# A nanobody against a zinc-ribbon domain-containing protein

The site on this zinc-ribbon domain-containing protein posed a problem of mixed chemistry. Aromatic and aliphatic side chains lay close to charged ones of both signs, on a surface assembled from helices, strands and loops. A nanobody had to cover the nonpolar parts while accommodating charges that are costly to remove from water.

Target sequence: MSYRPIISNVEEASNNEKDGLYEFIFYLADGTECRTFYNRYPEWKMTNITRLQKTPCPVCRKDFICRCMESFRDNLQQQVIDNEWLEKAIVK

Starting nanobody: QVQLQESGGGLVQAGGSLRLSCAASGNTSRVLEMGWYRQAPGKEREFVAGIFLTSTRYADSVKGRFTISRDNAKNTVYLQMNSLKPEDTAVYYCAAKRLFAKSPYWGQGTQVTVSS

Modelled complex:
């Protein structure tokens, strides 16, 4: 597998500030969209990622639910850190 | 990459008020969480107050007496301290943290002394 996801934009989808639960939409350069789930407490951490079914999966090419994007969680999280994607999305 | 400069400390009588300021400089555009900690002689540094976006948090020992606020245009956070008590005596440190950083940036500290 040589798929390399690249984040092009991040938007905040929802939050529950009291419980520290945040959801974002990651827009990838190839048109793939993922919903990501974060806990703020005890520390900021991505807890889940799902592909939105607007386009076929870029890995398995299926147009229904799959879990392929979970394999890229750490890669995507490093991009979030390196480019401050969550900070940018929250400040908007 | 972020520098923090505290000011506003000093000597005050019990029941008095002080306002601390912490100016942030450097690469500050993505610093969303700022706060105040304090350390009394012989004790560990403890959390006092924090601000993240619109959310504020306070240690139980200062709730109702201290107020944290932020001026994003000046990259400055404030700590308004009212009804000061001798046990509030400490060096107060400003802290700033990026979301995923392992440790915060720290200021040099400002002394607050509350006399009885």
């Amino acid at each position: 597998m040589s798929y390399r996801p690249i984040i092009s934009n991040v938007e905040e989808a929802s939050n529950n500030e009291k419980d520290g639960l945040y959801e974002f939409i990651f827009y990838l350069a190839d048109g793939t969209e993922c919903r990501t789930f974060y806990n703020r407490y005890p520390e900021w951490k991505m807890t889940n990622i799902t592909r939105l079914q607007k386009t076929p999966c870029p890995v398995c090419r299926k147009d229904f639910i799959c879990r392929c994007m979970e394999s890229f969680r750490d890669n995507l999280q490093q991009q979030v850190i390196d480019n401050e994607w969550l900070e940018k999305a929250i400040v908007k | 990459q972020v520098q923090l400069q505290e000011s506003g400390g000093g000597l005050v009588q019990a029941g008095g008020s002080l306002r601390l300021s912490c100016a942030a400089s450097g690469n500050t555009s993505r610093v969303l969480e700022m706060g105040w900690y304090r350390q009394a002689p012989g004790k560990e540094r403890e959390f006092v107050a924090g601000i993240f976006l619109t959310s504020t948090r306070y240690a139980d020992s200062v709730k109702g007496r201290f107020t944290i606020s932020r001026d994003n245009a000046k990259n400055t956070v404030y700590l308004q301290m009212n009804s000061l008590k001798p046990e509030d005596t400490a060096v107060y440190y400003c802290a700033a943290k990026r979301l995923f950083a392992k440790s915060p940036y720290w200021g040099q500290g400002t002394q607050v002394t509350v006399s009885s």

All structures and binding effects described here were computed, and none was tested by experiment. Positions are numbered sequentially along each chain, not by an antibody numbering scheme.

In the starting model, the nanobody's CDR1 lay against the target's E84 and the helical residues E87, K88 and I90. CDR2 faced the target's E17, R40, W44 and I90, while CDR3 reached W44, Y38 and the stretch from Q77 to E87. Each step altered the best design so far and was compared with it.

## CDR2 and CDR3 around the target's W44 and R40

The opening step combined L to I at position 53 with L to Y at position 99, and the pair was disfavored by the calculation. The binder's L53 had rested against the target's I90, and L99 against W44, L86 and E87. The variant could not be placed reliably, so its contacts were unknown. Either the shifted branch of isoleucine or the bulk of tyrosine may have fitted poorly, and both leucines were retained.

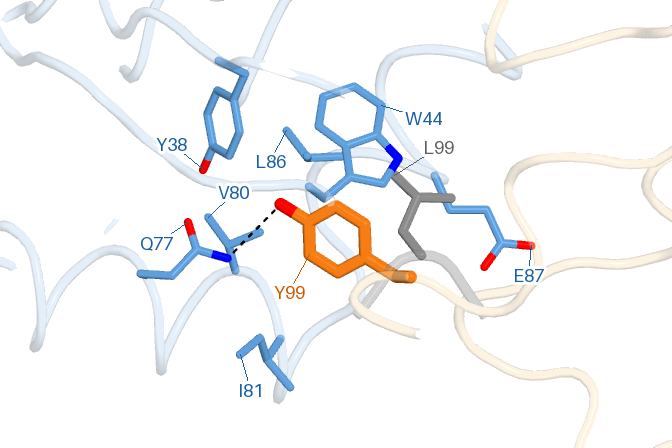
L to Y at position 99 near the target's W44, L86 and E87, with the old side chain gray, the new one orange and target residues blue. Throughout, dashed lines are the polar contacts of just the one model drawn; the text follows the consensus of the predictions, so the two can differ.

With L to M at position 99 alone, the nanobody was predicted to bind more tightly. This CDR3 methionine met the same target residues as leucine, W44, L86 and E87, so no new partner explained the gain. Its flexible, unbranched chain may have followed that surface more closely while remaining nonpolar. M99 was carried forward.

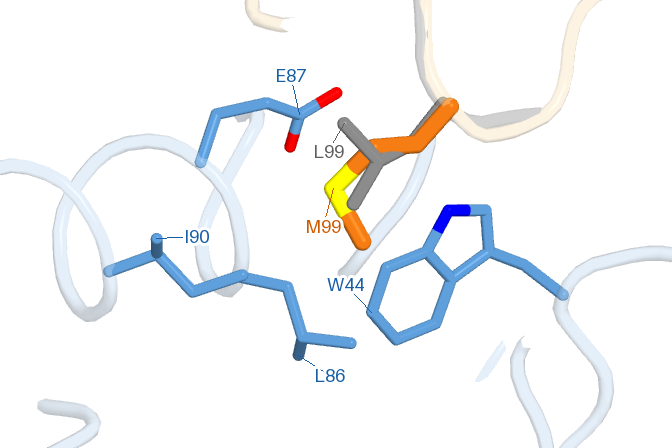
L to M at position 99, with the target's W44, L86, E87 and I90.

Changing S to D at position 55 in CDR2 had a roughly neutral predicted effect. In the best design so far, the serine only grazed the target's E17, whereas aspartate formed a salt bridge with R40. The attraction may have been offset by the cost of stripping water from the charges, or by the acidic E17 nearby. Serine stayed.

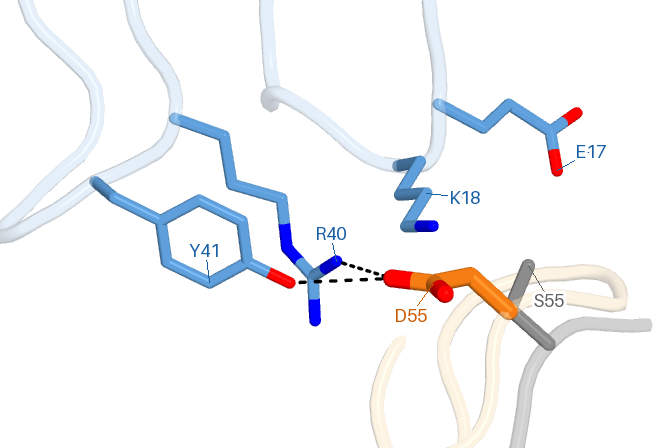
S to D at position 55, with the target's E17, K18, R40 and Y41.

The next step, F to G at position 100, was strongly disfavored by the calculation. This CDR3 ring had nestled among the target's Y38, W44, Q77, V80, I81 and L86, a largely hydrophobic pocket. With glycine, no dependable arrangement of the complex emerged. Removing the side chain presumably left the pocket empty and loosened the loop, and F100 was kept.

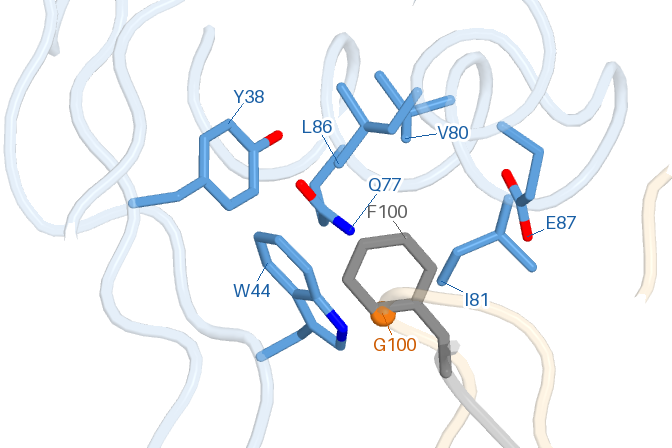
F to G at position 100, with the target's Y38, W44, Q77, V80, I81 and L86.

## CDR1 beside the target's K88

For R to I at position 30, the predicted effect was positive. Arginine had lain along the target's E84, E87 and K88, bringing its positive charge close to that of K88. Isoleucine kept contact with E87 and K88, and its backbone formed a hydrogen bond to E84. Relief of repulsion and a better seated backbone could both have contributed. I30 joined M99 in the best design so far.

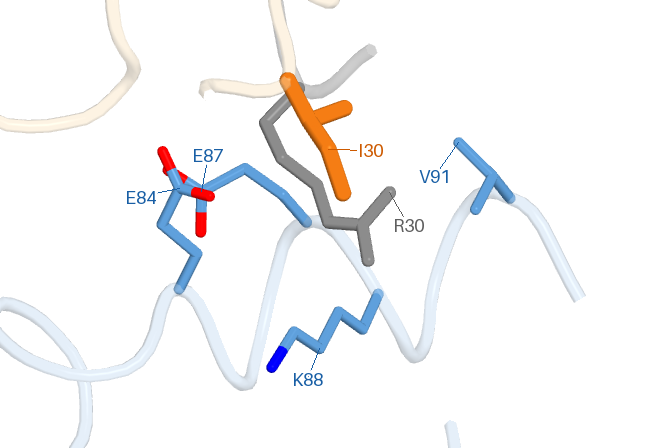
R to I at position 30, with the target's E84, E87, K88 and V91.

## The binder's contacts with W44

F to Q at position 52, made together with M to R at position 99, gave a nanobody predicted to bind far more weakly. The binder's F52 had lain against the target's R40 and W44, and M99 against W44, L86 and E87. The variant's position on the target was uncertain. Both changes put polar groups where nonpolar ones had covered the tryptophan, but their effects could not be separated, and neither was adopted.

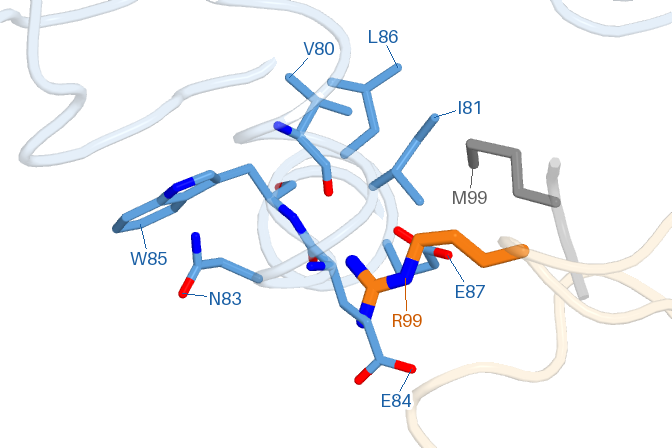
M to R at position 99, with the variant laid onto the earlier design's pose near the target's E84, W85, L86 and E87.

A single change, F to R at position 52, had a large negative predicted effect. Again the model offered no trustworthy placement. A phenyl ring can lie against both the indole of the target's W44 and the side chain of R40. Arginine would have given up that fit and probably brought a like charge toward R40, so phenylalanine remained.

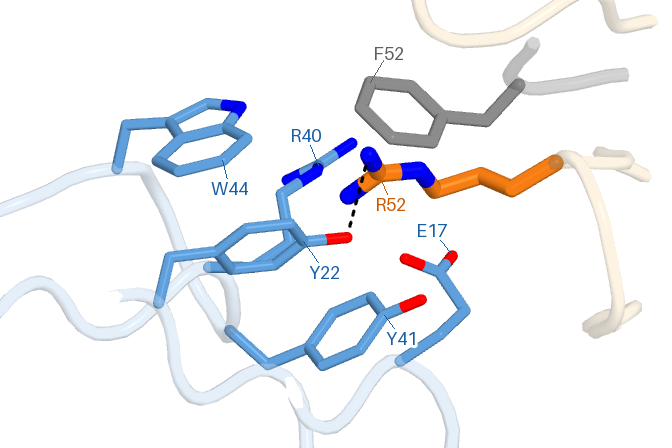
F to R at position 52, with the target's E17, Y22, R40, Y41 and W44.

The calculation heavily disfavored F to L at position 100. Leucine preserved the hydrophobic character of the side chain in the target's pocket around Y38, W44 and L86, yet the complex had no well-defined pose. Together with the glycine result, this suggested that the pocket needed the size and flat shape of the ring. F100 stayed in place.

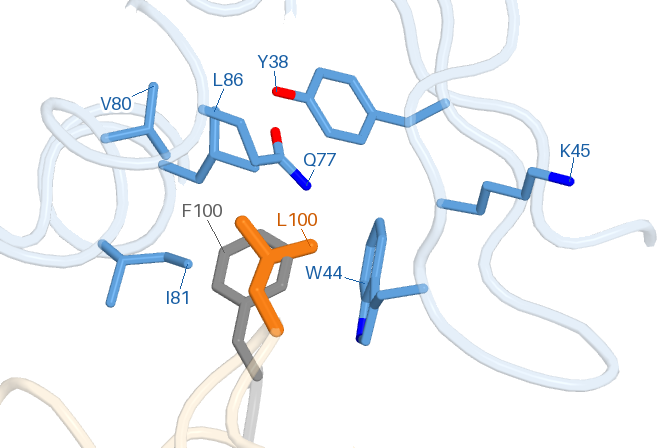
F to L at position 100, with the target's Y38, W44, Q77, V80, I81 and L86.

## Around the target's E84

T to R at position 28 in CDR1 left predicted binding about the same. Threonine had made only glancing contact with the target's E84, while arginine lay against it and hydrogen-bonded to the backbone of D82. However, the binder's I30 lost its backbone hydrogen bond to E84. One interaction appeared to have been traded for another, and T28 was retained.

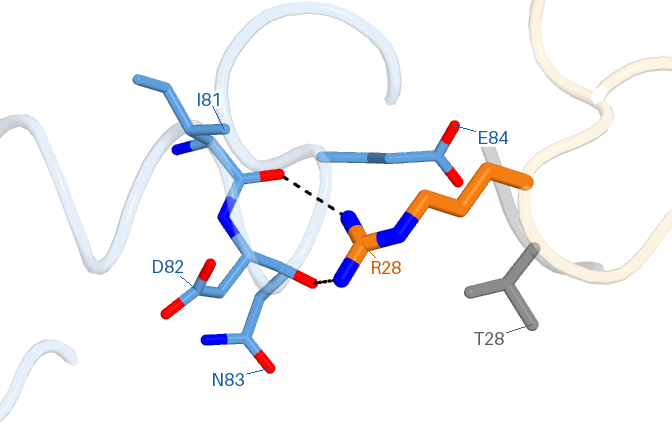
T to R at position 28, with the old binder laid onto the new pose near the target's I81, D82, N83 and E84.

The following step paired S to G at position 29 with T to K at position 54, and it was favored by the calculation. Position 29 in CDR1 merely brushed the target's E84 before and after, and position 54 in CDR2 had no persistent partner in either form. The binder's I30, though, gained close contact with E84. Glycine may have let the loop settle, or lysine may have complemented the acidic target surface from a distance. Neither could be credited alone, and both were carried forward.

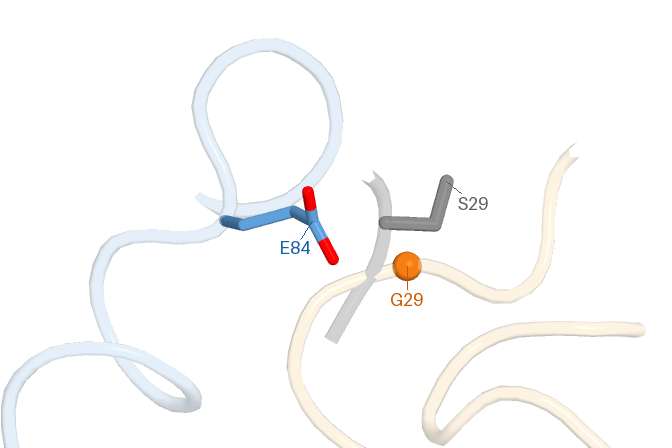
S to G at position 29, with the target's E84.

After R to K at position 98 in CDR3, the design was predicted to bind more tightly. Both side chains formed a salt bridge with the target's E84, so the contacts did not explain the difference. Lysine's more compact charged group may have been easier to fit beside CDR1, which met the same glutamate. K98 entered the best design so far.

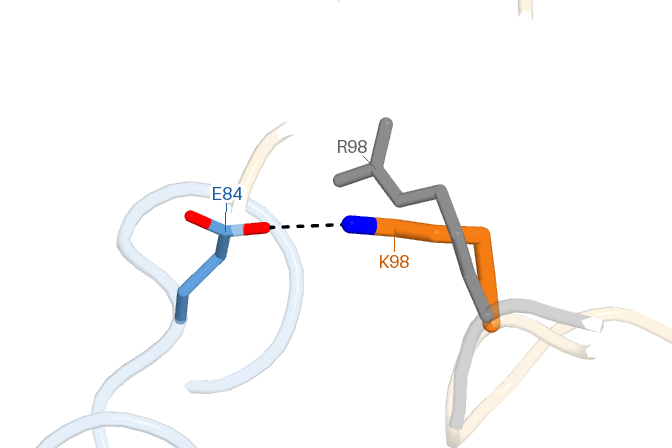
R to K at position 98, with the target's E84.

## The CDR2 and CDR1 contact surfaces

The predicted effect of F to L at position 52 was strongly negative. In the best design so far, the ring touched the target's E17 as well as R40 and W44. Leucine still reached R40 and W44 but lost E17. A smaller aliphatic group apparently could not replace the broad aromatic face, and the change was dropped.

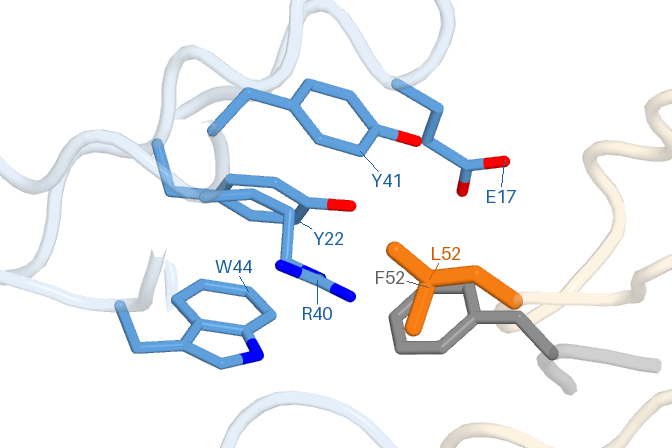
F to L at position 52, with the target's E17, Y22, R40, Y41 and W44.

With G to W at position 29, the nanobody was predicted to bind much more weakly. Glycine had sat at the fringe of the target's E84, and tryptophan found no lasting partner. The binder's I30 lost its backbone hydrogen bond to E84 and its contact with K88, and L32 left E87, although M99 gained contact with I90. The bulky residue seemed to have displaced CDR1, so G29 was kept.

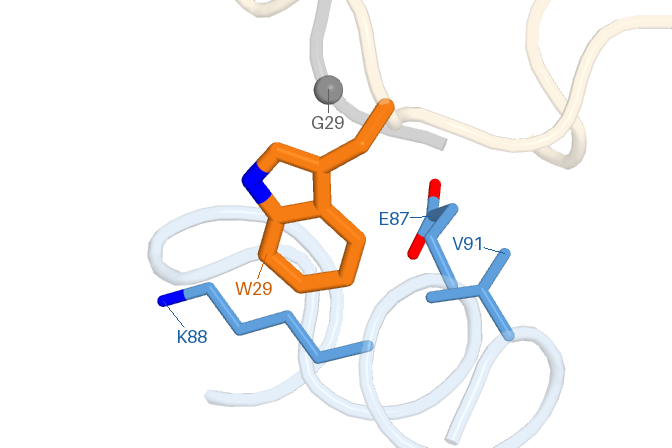
G to W at position 29, with the old binder laid onto the new pose near the target's E87, K88 and V91.

I to L at position 30 was sharply disfavored by the calculation. Leucine touched the target's E84, E87 and K88 just as isoleucine had, but the backbone hydrogen bond to E84 disappeared. Isoleucine branches next to the backbone and restricts its conformation, which may have held that bond in place. An uncharged side chain of the same size was evidently insufficient, and I30 remained.

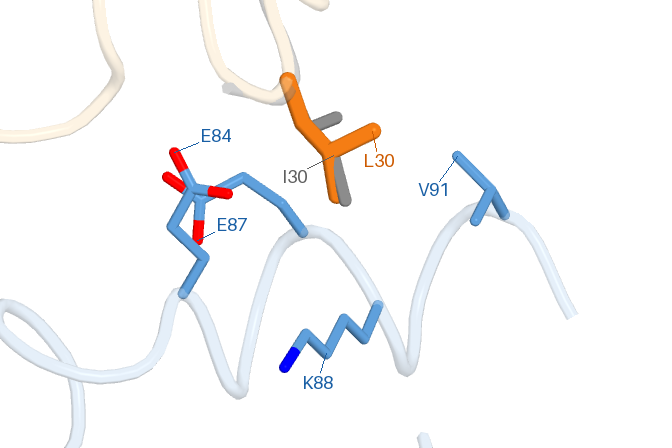
I to L at position 30, with the target's E84, E87, K88 and V91.

Changing L to N at position 32 had a markedly negative predicted effect. This CDR1 leucine had covered the target's E87 and I90, while asparagine held no stable contact. The binder's L53 picked up contacts with the target's Y22 and W44, suggesting a shift that did not repay the loss. A polar amide was probably a poor partner for I90, and leucine was retained.

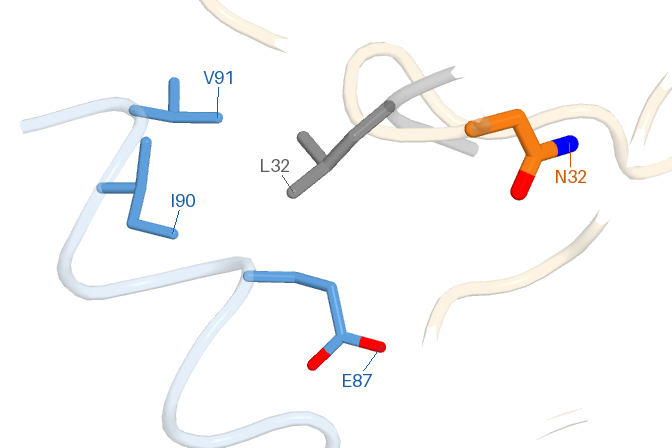
L to N at position 32, with the target's E87, I90 and V91.

The variant with I to N at position 30 was predicted to bind far more weakly. Asparagine hydrogen-bonded to the target's E84 and stayed against E84 and E87, but the binder's backbone bond and the contact with K88 were gone. As with leucine, the result pointed to the shape of isoleucine and the backbone position it supported. The change was not kept.

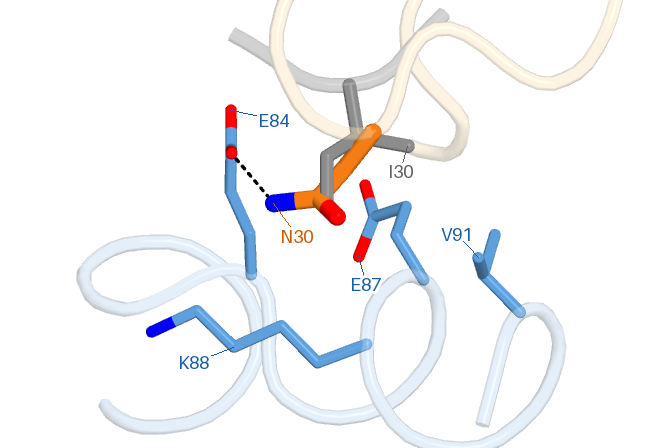
I to N at position 30, with the target's E84, E87, K88 and V91.

The calculation strongly disfavored F to D at position 52. Aspartate formed a salt bridge with the target's R40 but gave up the ring's close fit against E17, R40 and W44. Elsewhere in the binder, K54 gained contact with the target's E17, S55 lost its hydrogen bond to that residue, and L32 lost I90. An ion pair apparently could not replace the aromatic surface, so F52 stayed.

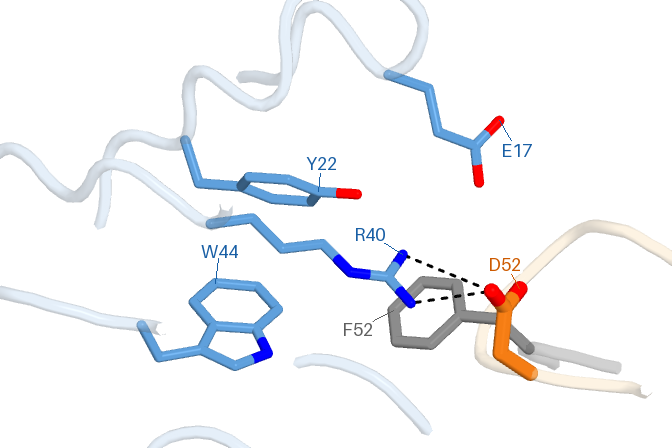
F to D at position 52, with the target's E17, Y22, R40 and W44.

For L to E at position 32, the predicted effect was large and negative. Glutamate kept neither of leucine's contacts with the target's E87 and I90. The binder's V31 moved against E87 and V91, while I30 lost both its hydrogen bond and its close contact with E84. Repulsion from E87 may have contributed, but the neutral asparagine had also fared badly, making loss of the nonpolar side chain the likelier common cause. L32 was kept.

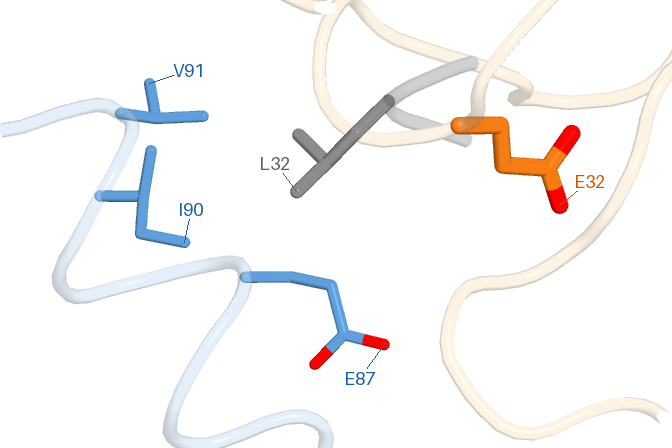
L to E at position 32, with the target's E87, I90 and V91.

## The interface as a whole

The best design overall carried S to G at position 29, R to I at position 30, T to K at position 54, R to K at position 98 and L to M at position 99. It was predicted to bind far more tightly than the starting nanobody, and its interface was modeled with confidence.

Final nanobody: QVQLQESGGGLVQAGGSLRLSCAASGNTGIVLEMGWYRQAPGKEREFVAGIFLKSTRYADSVKGRFTISRDNAKNTVYLQMNSLKPEDTAVYYCAAKKMFAKSPYWGQGTQVTVSS

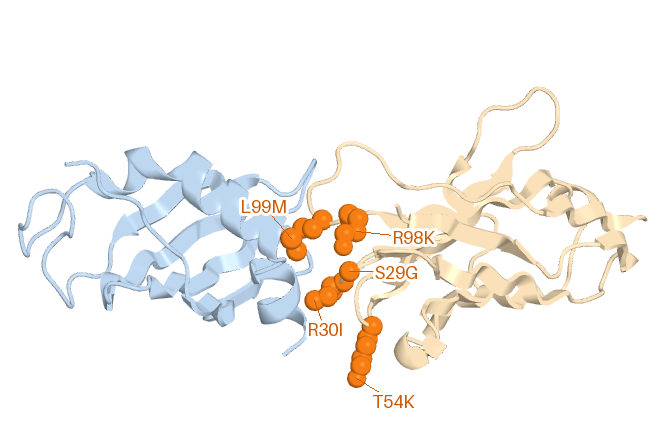
The whole final complex, with the target pale blue, the binder pale orange and the side chains that differ from the start as orange spheres.

The predictions favored a binder built around its aromatic residues, with F100 in the target's pocket of Y38, W44, Q77, V80, I81 and L86, and F52 across E17, R40 and W44. Leucine replaced neither. Alongside them, they favored flexible, nonpolar methionine at position 99 and leucine at position 32 against the target's I90. At the target's E84, the preferred arrangement combined a salt bridge from K98 with a backbone hydrogen bond from the β-branched I30. Glycine at position 29 and lysine at position 54 were favored as a pair. The binder's E33 salt bridge to R40, S55 hydrogen bond to E17 and L53 contact with I90 completed the modeled interface, though their individual worth was not established.

The calculations argued against bulk at position 29, positive charge at position 30 beside the target's K88, and polar or charged replacements at positions 32 and 52. New salt bridges and hydrogen bonds brought no predicted gain when they cost a well-fitted nonpolar contact or the backbone bond to E84.